# Designing a minibinder for a Streptomyces sigma-70 factor

The target is the DNA-directed RNA polymerase sigma-70 factor from Streptomyces.

Target sequence: MARQQSDWFEDAYQQTRHHVWRYLLRRLPRAEVEDALADVYVRAWNSRRSLRGEPLPWLYGIARHVVAATLAEAGKPQDPPWIRADASSAEEEATVRSEALRALRRLNPKEREAVLLIAWEGLTPRQAARAAGCTTAAITLRLHRARRRLEREDEHEHS

Starting binder: MTEEELEEEFEKFAEKLKKLRKERKLSKSDKRFFIIAYAGYDFAPVEIDEEEFEKSLERFKKAR

Here is the predicted structure of the unmutated complex.
Amino acid sequence: MARQQSDWFEDAYQQTRHHVWRYLLRRLPRAEVEDALADVYVRAWNSRRSLRGEPLPWLYGIARHVVAATLAEAGKPQDPPWIRADASSAEEEATVRSEALRALRRLNPKEREAVLLIAWEGLTPRQAARAAGCTTAAITLRLHRARRRLEREDEHEHS
Amino acid sequence: MTEEELEEEFEKFAEKLKKLRKERKLSKSDKRFFIIAYAGYDFAPVEIDEEEFEKSLERFKKAR
Repeated sequence: MARQQSDWFEDAYQQTRHHVWRYLLRRLPRAEVEDALADVYVRAWNSRRSLRGEPLPWLYGIARHVVAATLAEAGKPQDPPWIRADASSAEEEATVRSEALRALRRLNPKEREAVLLIAWEGLTPRQAARAAGCTTAAITLRLHRARRRLEREDEHEHS
Repeated sequence: MTEEELEEEFEKFAEKLKKLRKERKLSKSDKRFFIIAYAGYDFAPVEIDEEEFEKSLERFKKAR
């Protein structure tokens, strides 16, 4: 078991590193990504005996904590760079980016993360639950609530 | 991948996504989900997996 965990970990690293790297690129300033990537795998190595189930959702759970820690070093509450960097100073970038940011702002943090795990990381609800540290039912409810918020108009017309 | 190659991949994906939006009768939440998914490429300029994006939409739509 212990010898297999070393071999298993090397294989998991090779199979997952690009996925974790993209996860970090989408949530951190570019300058922070390489150190964060290393931190994810150091933490994964130290916790490798706790792995249950699929490696990638488990690694995303670790990456979520690394992102939070990295953003906290800026001395502010945890917001992803794309929330703070915002739309008002948008360059000539596509209107699509600005619309995406506005849509994400409609969601509370738990709903937002559920949507991102599905939309960006391509996870099933079960895998997203593992990554977010909650139940599949909770993810499904968060996705349902997110869908309702994304369907609504900006202003209150009826209550 | 060179900066020019990344730009070309980005534009190819943007065109495919716009086409999907036009050809489908999508609800407002579906369109906003697609826009969110598209922005993920903008934040992490890597090869786009169109099939995975379509799977993600189905998972989102089935969340009730």

All structures and outcomes here are computed from models of the complex, and none is measured.

## The binder's central helix and its neighbors

What happens with glutamate in place of the binder's Gly40 and glutamine in place of Phe43, both in helix 2, plus valine in place of Phe60 in helix 3? The calculation disfavors this variant, which has no reliable pose. In the starting design, Gly40's backbone hydrogen-bonds to target Arg26, Phe43 lies against target Trp82, Arg97 and Trp120, and Phe60 against target Arg147 and Leu150. Giving up two large nonpolar rings may be costly.

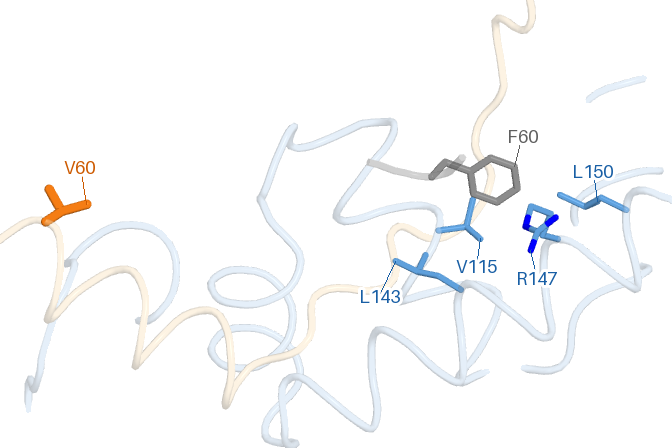
Valine in place of Phe60, overlaid on the earlier pose near target Arg147 and Leu150, with the old side chain gray, the new one orange and target residues blue. Each close-up shows one of several predicted models, with close polar atoms joined by dashes; only those that persist from model to model count as bonds in the text.

How about aspartate in place of Ser29, glutamine in place of Arg32 and arginine in place of Phe43, all in helix 2? Binding is predicted to suffer, and the binder's placement becomes uncertain. Ser29 hydrogen-bonds to target Glu151, which could repel an aspartate, and Arg32 to the target backbone at Leu150 and Arg152. Arginine at 43 might also be repelled by target Arg97.

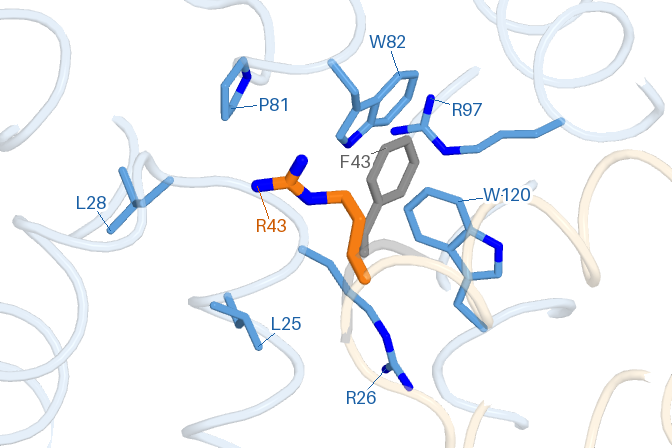
Arginine in place of Phe43, near target Arg26, Trp82, Arg97 and Trp120.

What follows from histidine in place of Phe33, leucine in place of Phe43 and isoleucine in place of Phe60? The variant is inferior to the starting design by the score and cannot be docked with confidence. Phe33, in helix 2, covers target Val115, Ile118 and Ala119, a greasy patch that may suit polar histidine poorly. With three replacements at once, the cause stays open.

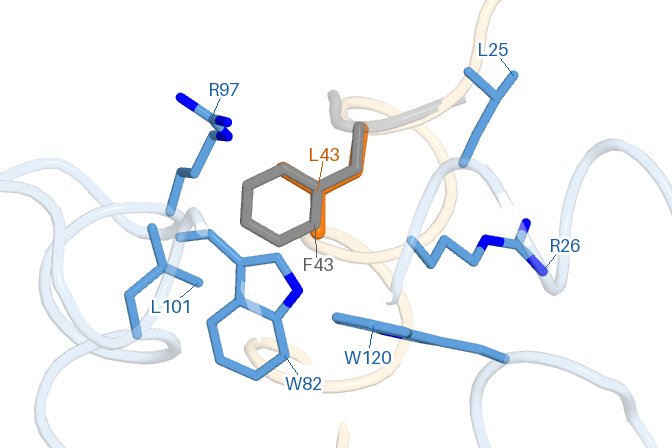
Leucine in place of Phe43, near target Leu25, Trp82 and Trp120.

What does arginine in place of Lys18, in helix 1, do? Predicted binding is essentially unchanged, and the starting design stays. Lysine has no lasting target contact, and arginine, with the same charge, only grazes target Glu92.

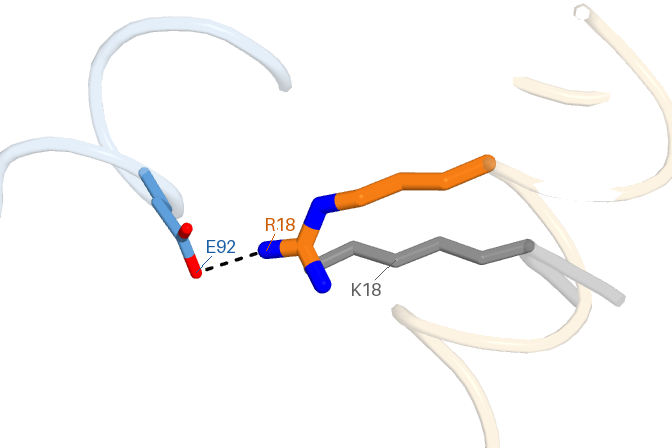
Arginine in place of Lys18, beside target Glu92.

What comes of leucine in place of Ala14 in helix 1, with methionine in place of Asp42 and isoleucine in place of Phe43 in helix 2? The modelled interface improves, making this the best design so far. Position 14 stays clear of the target, and Met42 gives up aspartate's salt bridge to target Arg97. Ile43 keeps target Trp82 but trades Arg97 and Trp120 for Leu25 and Arg26, so its branched shape may fit that corner better.

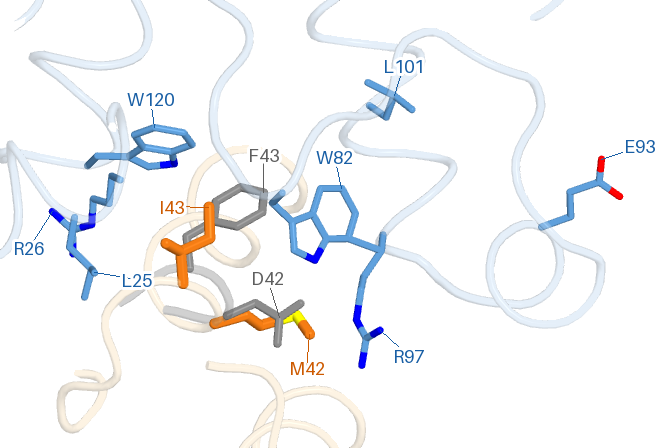
Isoleucine in place of Phe43 and methionine in place of Asp42, near target Leu25, Arg26, Trp82 and Arg97.

What about phenylalanine in place of Leu14, with leucine in place of Ile36 and isoleucine in place of Ala37 in helix 2? These replacements are predicted to destabilize the complex greatly, leaving no dependable pose. Ile36 nestles against target Ala103, Leu104 and Val115, while Ala37 skims target Ala119 and Trp120. Altered shape and extra bulk may stop the helix from seating.

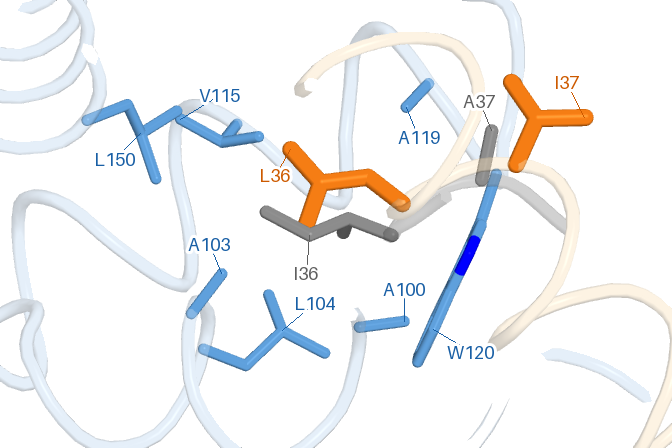
Leucine in place of Ile36 and isoleucine in place of Ala37, near target Leu104, Val115, Ala119 and Trp120.

How does the binder fare with isoleucine in place of Met42, phenylalanine in place of Ile43 and, in helix 3, glutamate in place of Lys61? The variant is predicted to impair binding, and its position on the target is unresolved. It replaces Ile43's fit against target Leu25, Arg26 and Trp82, Met42's light touch on target Arg97 and Lys61's contact with target Arg147. Any of these could matter.

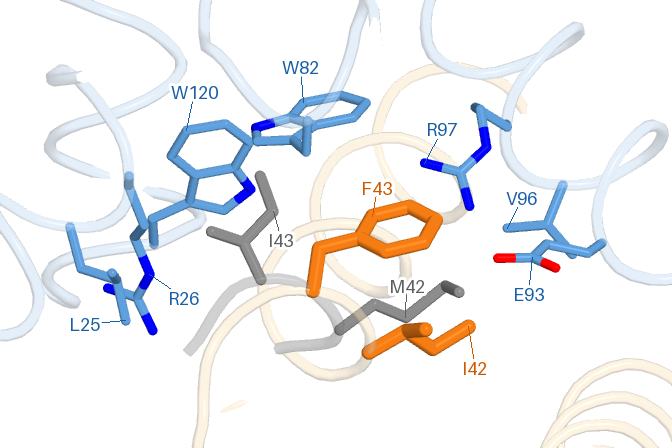
Phenylalanine in place of Ile43 and isoleucine in place of Met42, near target Arg26, Trp82 and Arg97.

And valine in place of Ile36, glutamine in place of Ala37 and methionine in place of Phe60? The calculation strongly disfavors them and settles on no trustworthy pose. Valine may underfill Ile36's nonpolar site, glutamine may crowd target Ala119 and Trp120, and methionine lacks the ring that rests on target Arg147 and Leu150.

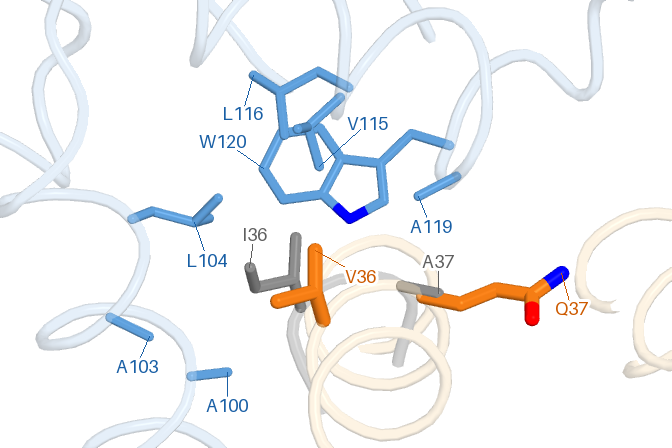
Valine in place of Ile36 and glutamine in place of Ala37, near target Leu104, Val115, Ala119 and Trp120.

## The edges of the interface

What is the effect of glutamate in place of Arg59, in helix 3? This replacement is predicted to destabilize the complex, whose arrangement becomes uncertain. Arginine stretches along target Leu123, Thr124 and Pro125 and donates a hydrogen bond to the backbone of target Gly122. Glutamate is shorter and cannot donate that bond, a plausible explanation.

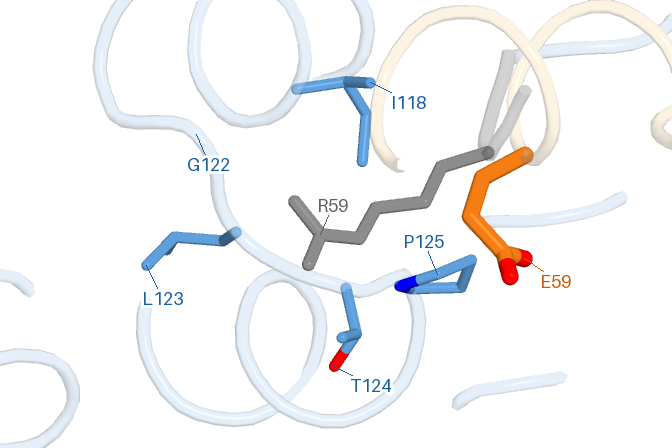
Glutamate in place of Arg59, near target Gly122, Leu123, Thr124 and Pro125.

What does glutamate in place of Val46, in the loop after helix 2, bring? The calculation favors it, and it becomes the best design so far. Valine merely leans on target Arg22. Glutamate keeps that contact and forms salt bridges with target Arg22 and Arg26, so complementing this positive patch probably explains the gain.

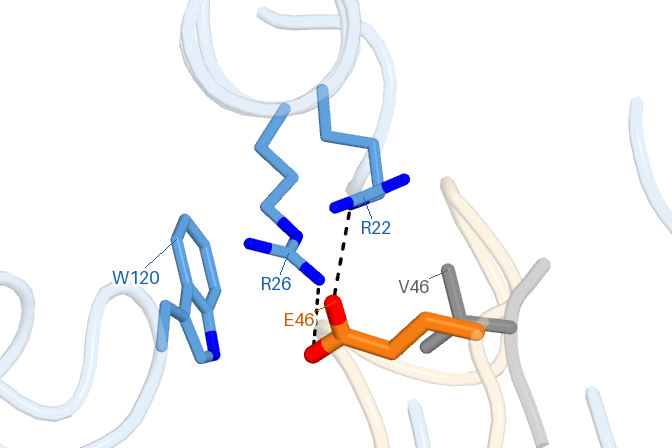
Glutamate in place of Val46, near target Arg22 and Arg26.

Does threonine in place of Ser27, in the loop before helix 2, matter? The score hardly moves, so serine stays. Both residues carry a hydroxyl, and both hydrogen-bond to target Glu151.

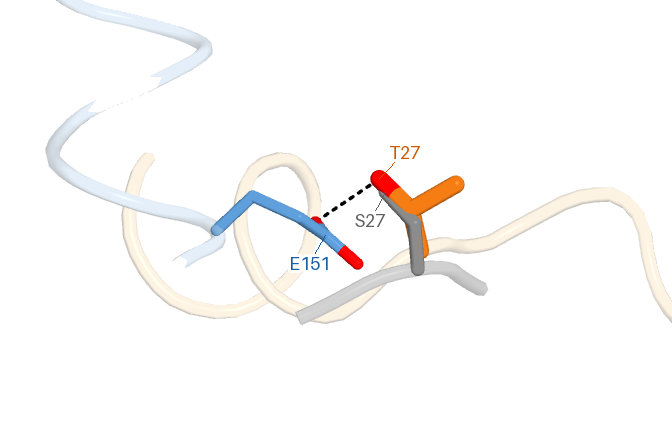
Threonine in place of Ser27, beside target Glu151.

How about methionine in place of Lys61? The modelled interface is about as good as before, and lysine is retained. Either side chain only brushes target Arg147, so the charge seems unimportant here.

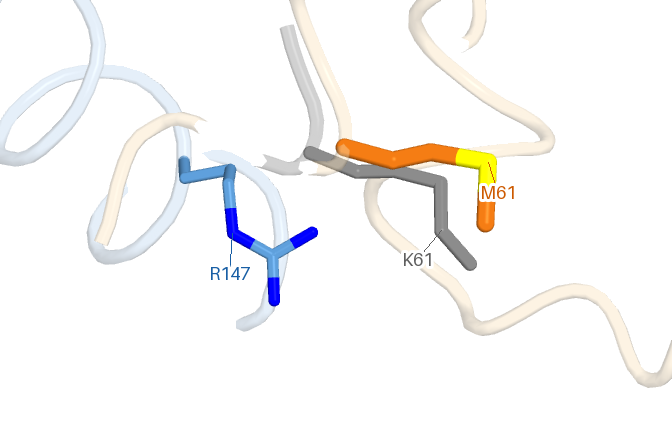
Methionine in place of Lys61, beside target Arg147.

## Along helix 2 and its flanking loops

What results from arginine in place of Glu11 in helix 1, glycine in place of Arg24 in the following loop and leucine in place of Ala39 in helix 2? The variant is superior by the score and is carried forward. Positions 11 and 24 make no persistent target contact before or after. Ala39 scarcely reaches target Ala100 and Trp120, whereas leucine presses on both and on target Trp82. Filling that nonpolar hollow is a likely contributor, though it is not tested alone.

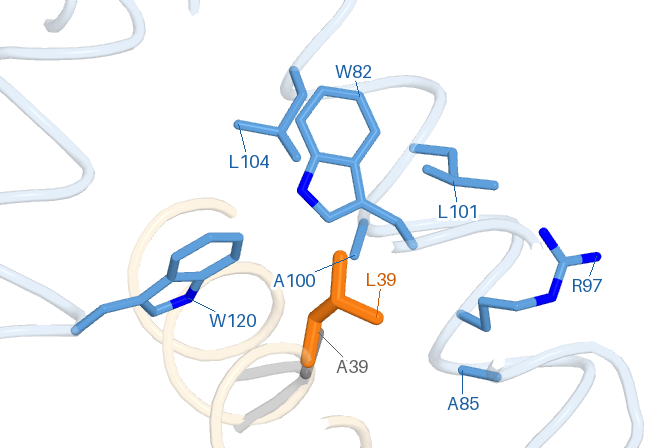
Leucine in place of Ala39, near target Trp82, Ala100 and Trp120.

What changes with histidine in place of Arg32? Predicted binding stays about level, and arginine remains. Histidine still lies against target Ala103 and Leu150. It loses the hydrogen bonds to the target backbone but also removes a positive charge near target Arg106, and these effects may cancel.

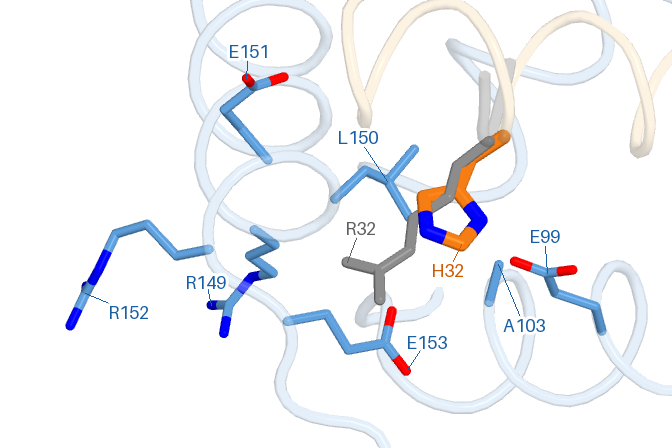
Histidine in place of Arg32, near target Ala103, Leu150 and Arg152.

What does phenylalanine in place of Ile43 do on its own? The modelled interface deteriorates sharply. The ring keeps target Arg26 and Trp82 and adds Pro81 and Trp120, but elsewhere binder Ile36, Ser56 and Arg59 lose contacts with target Val115, Ile118 and Pro125, respectively. The bulkier residue may shift the whole binder, so extra local contact can come at a price.

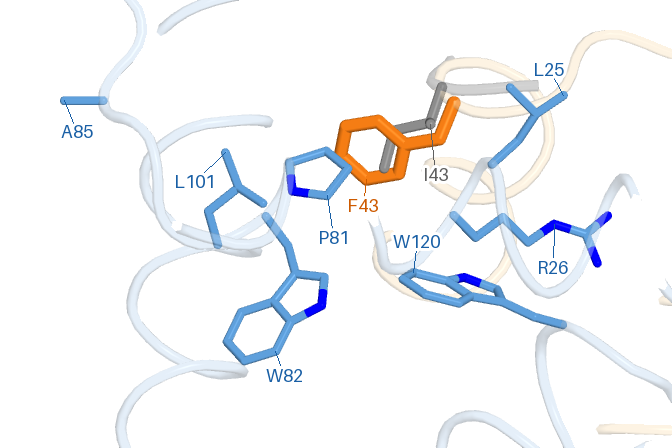
Phenylalanine in place of Ile43, near target Arg26, Pro81, Trp82 and Trp120.

What about methionine in place of Ile35 and alanine in place of Tyr38 in helix 2, with alanine in place of Ser56 in helix 3? Together they are predicted to improve binding greatly, giving a new best design so far. Met35 meets the same target residues as isoleucine, Val96, Glu99 and Ala100, while Ala38 largely withdraws from Val96. Ala56 stays against target Ile118 but loses serine's hydrogen bond. Binder Ile36 now reaches target Ala100, hinting at closer seating, yet the contacts do not explain so large a gain.

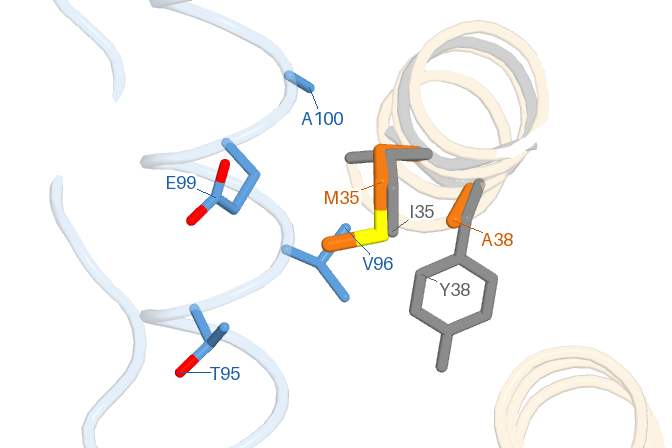
Methionine in place of Ile35 and alanine in place of Tyr38, near target Val96, Glu99 and Ala100.

How do isoleucine in place of Met35, valine in place of Ala44 in the loop after helix 2, and methionine in place of Lys61 perform? The variant is far inferior by the score. Positions 35 and 61 keep their partners. Val44 still touches target Arg22 and Leu25 but loses alanine's contact and backbone hydrogen bond with target Arg26, and binder Lys18 loses a salt bridge to target Glu92. Valine may crowd the loop, though the change at 35 could also contribute.

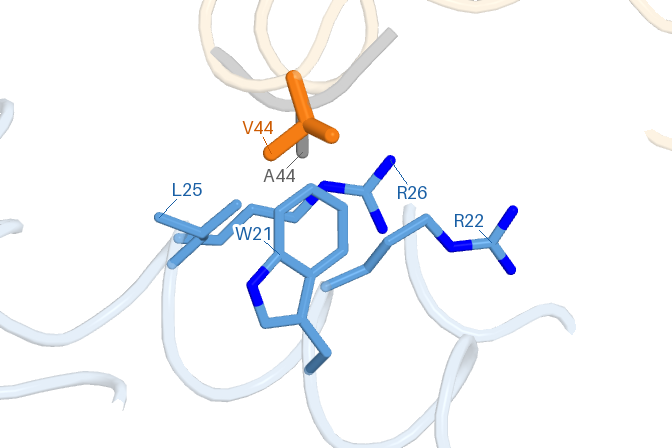
Valine in place of Ala44, near target Arg22, Leu25 and Arg26.

What happens with threonine in place of Ser27, alanine in place of Phe34 in helix 2 and methionine in place of Lys61? The combination is predicted to impair binding. Position 27 still only grazes the target, position 61 loses a backbone hydrogen bond to target Arg147, and binder Leu39 leaves target Trp82. Thr27 and Met61 are each neutral in an earlier design, which casts suspicion on Ala34. Phe34 has no steady target contact but may support the binder's own fold.

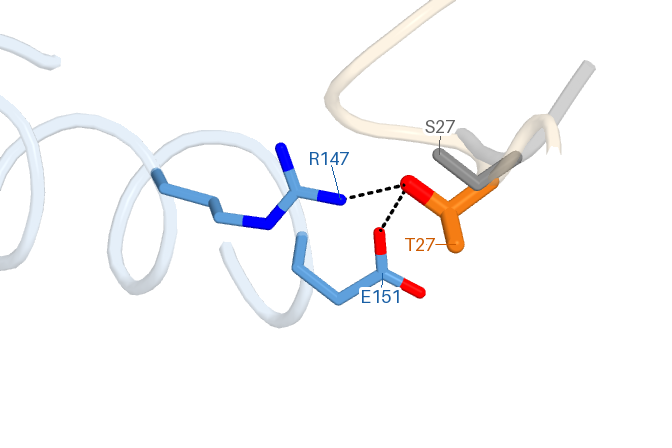
Threonine in place of Ser27, near target Arg147 and Glu151.

## What this target wants from a binder

The best design overall is the variant that introduces Met35, Ala38 and Ala56, and it also carries Arg11, Leu14, Gly24, Leu39, Met42, Ile43 and Glu46. Its interface is modelled with confidence, and the calculation favors it far above the start.

Final binder: MTEEELEEEFRKFLEKLKKLRKEGKLSKSDKRFFMIAALGYMIAPEEIDEEEFEKALERFKKAR

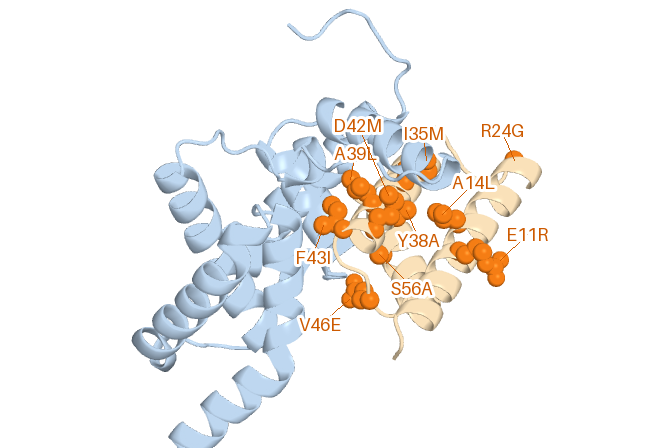
The final complex, with the target pale blue, the binder pale orange and side chains that differ from the start as orange spheres.

The predictions favor a nonpolar face on binder helix 2: Phe33 against target Val115, Ile118 and Ala119, Met35 and Ile36 around target Ala100, and Leu39 and Ile43 against target Trp82 and Trp120. In helix 3, Phe60 covers target Arg147 and Leu150. Around this core, the favored design has Ser29 hydrogen-bonding to target Glu151, an acid at binder position 46 for target Arg22 and Arg26, and long Arg59 beside target Thr124 and Pro125.

The clearest things to avoid, by these predictions, are phenylalanine at binder position 43 and glutamate at 59. Larger residues at 37 and 44, reshaping Ile36, and replacing Phe33, Phe34 or Phe60 also look risky, though that evidence comes only from combined replacements.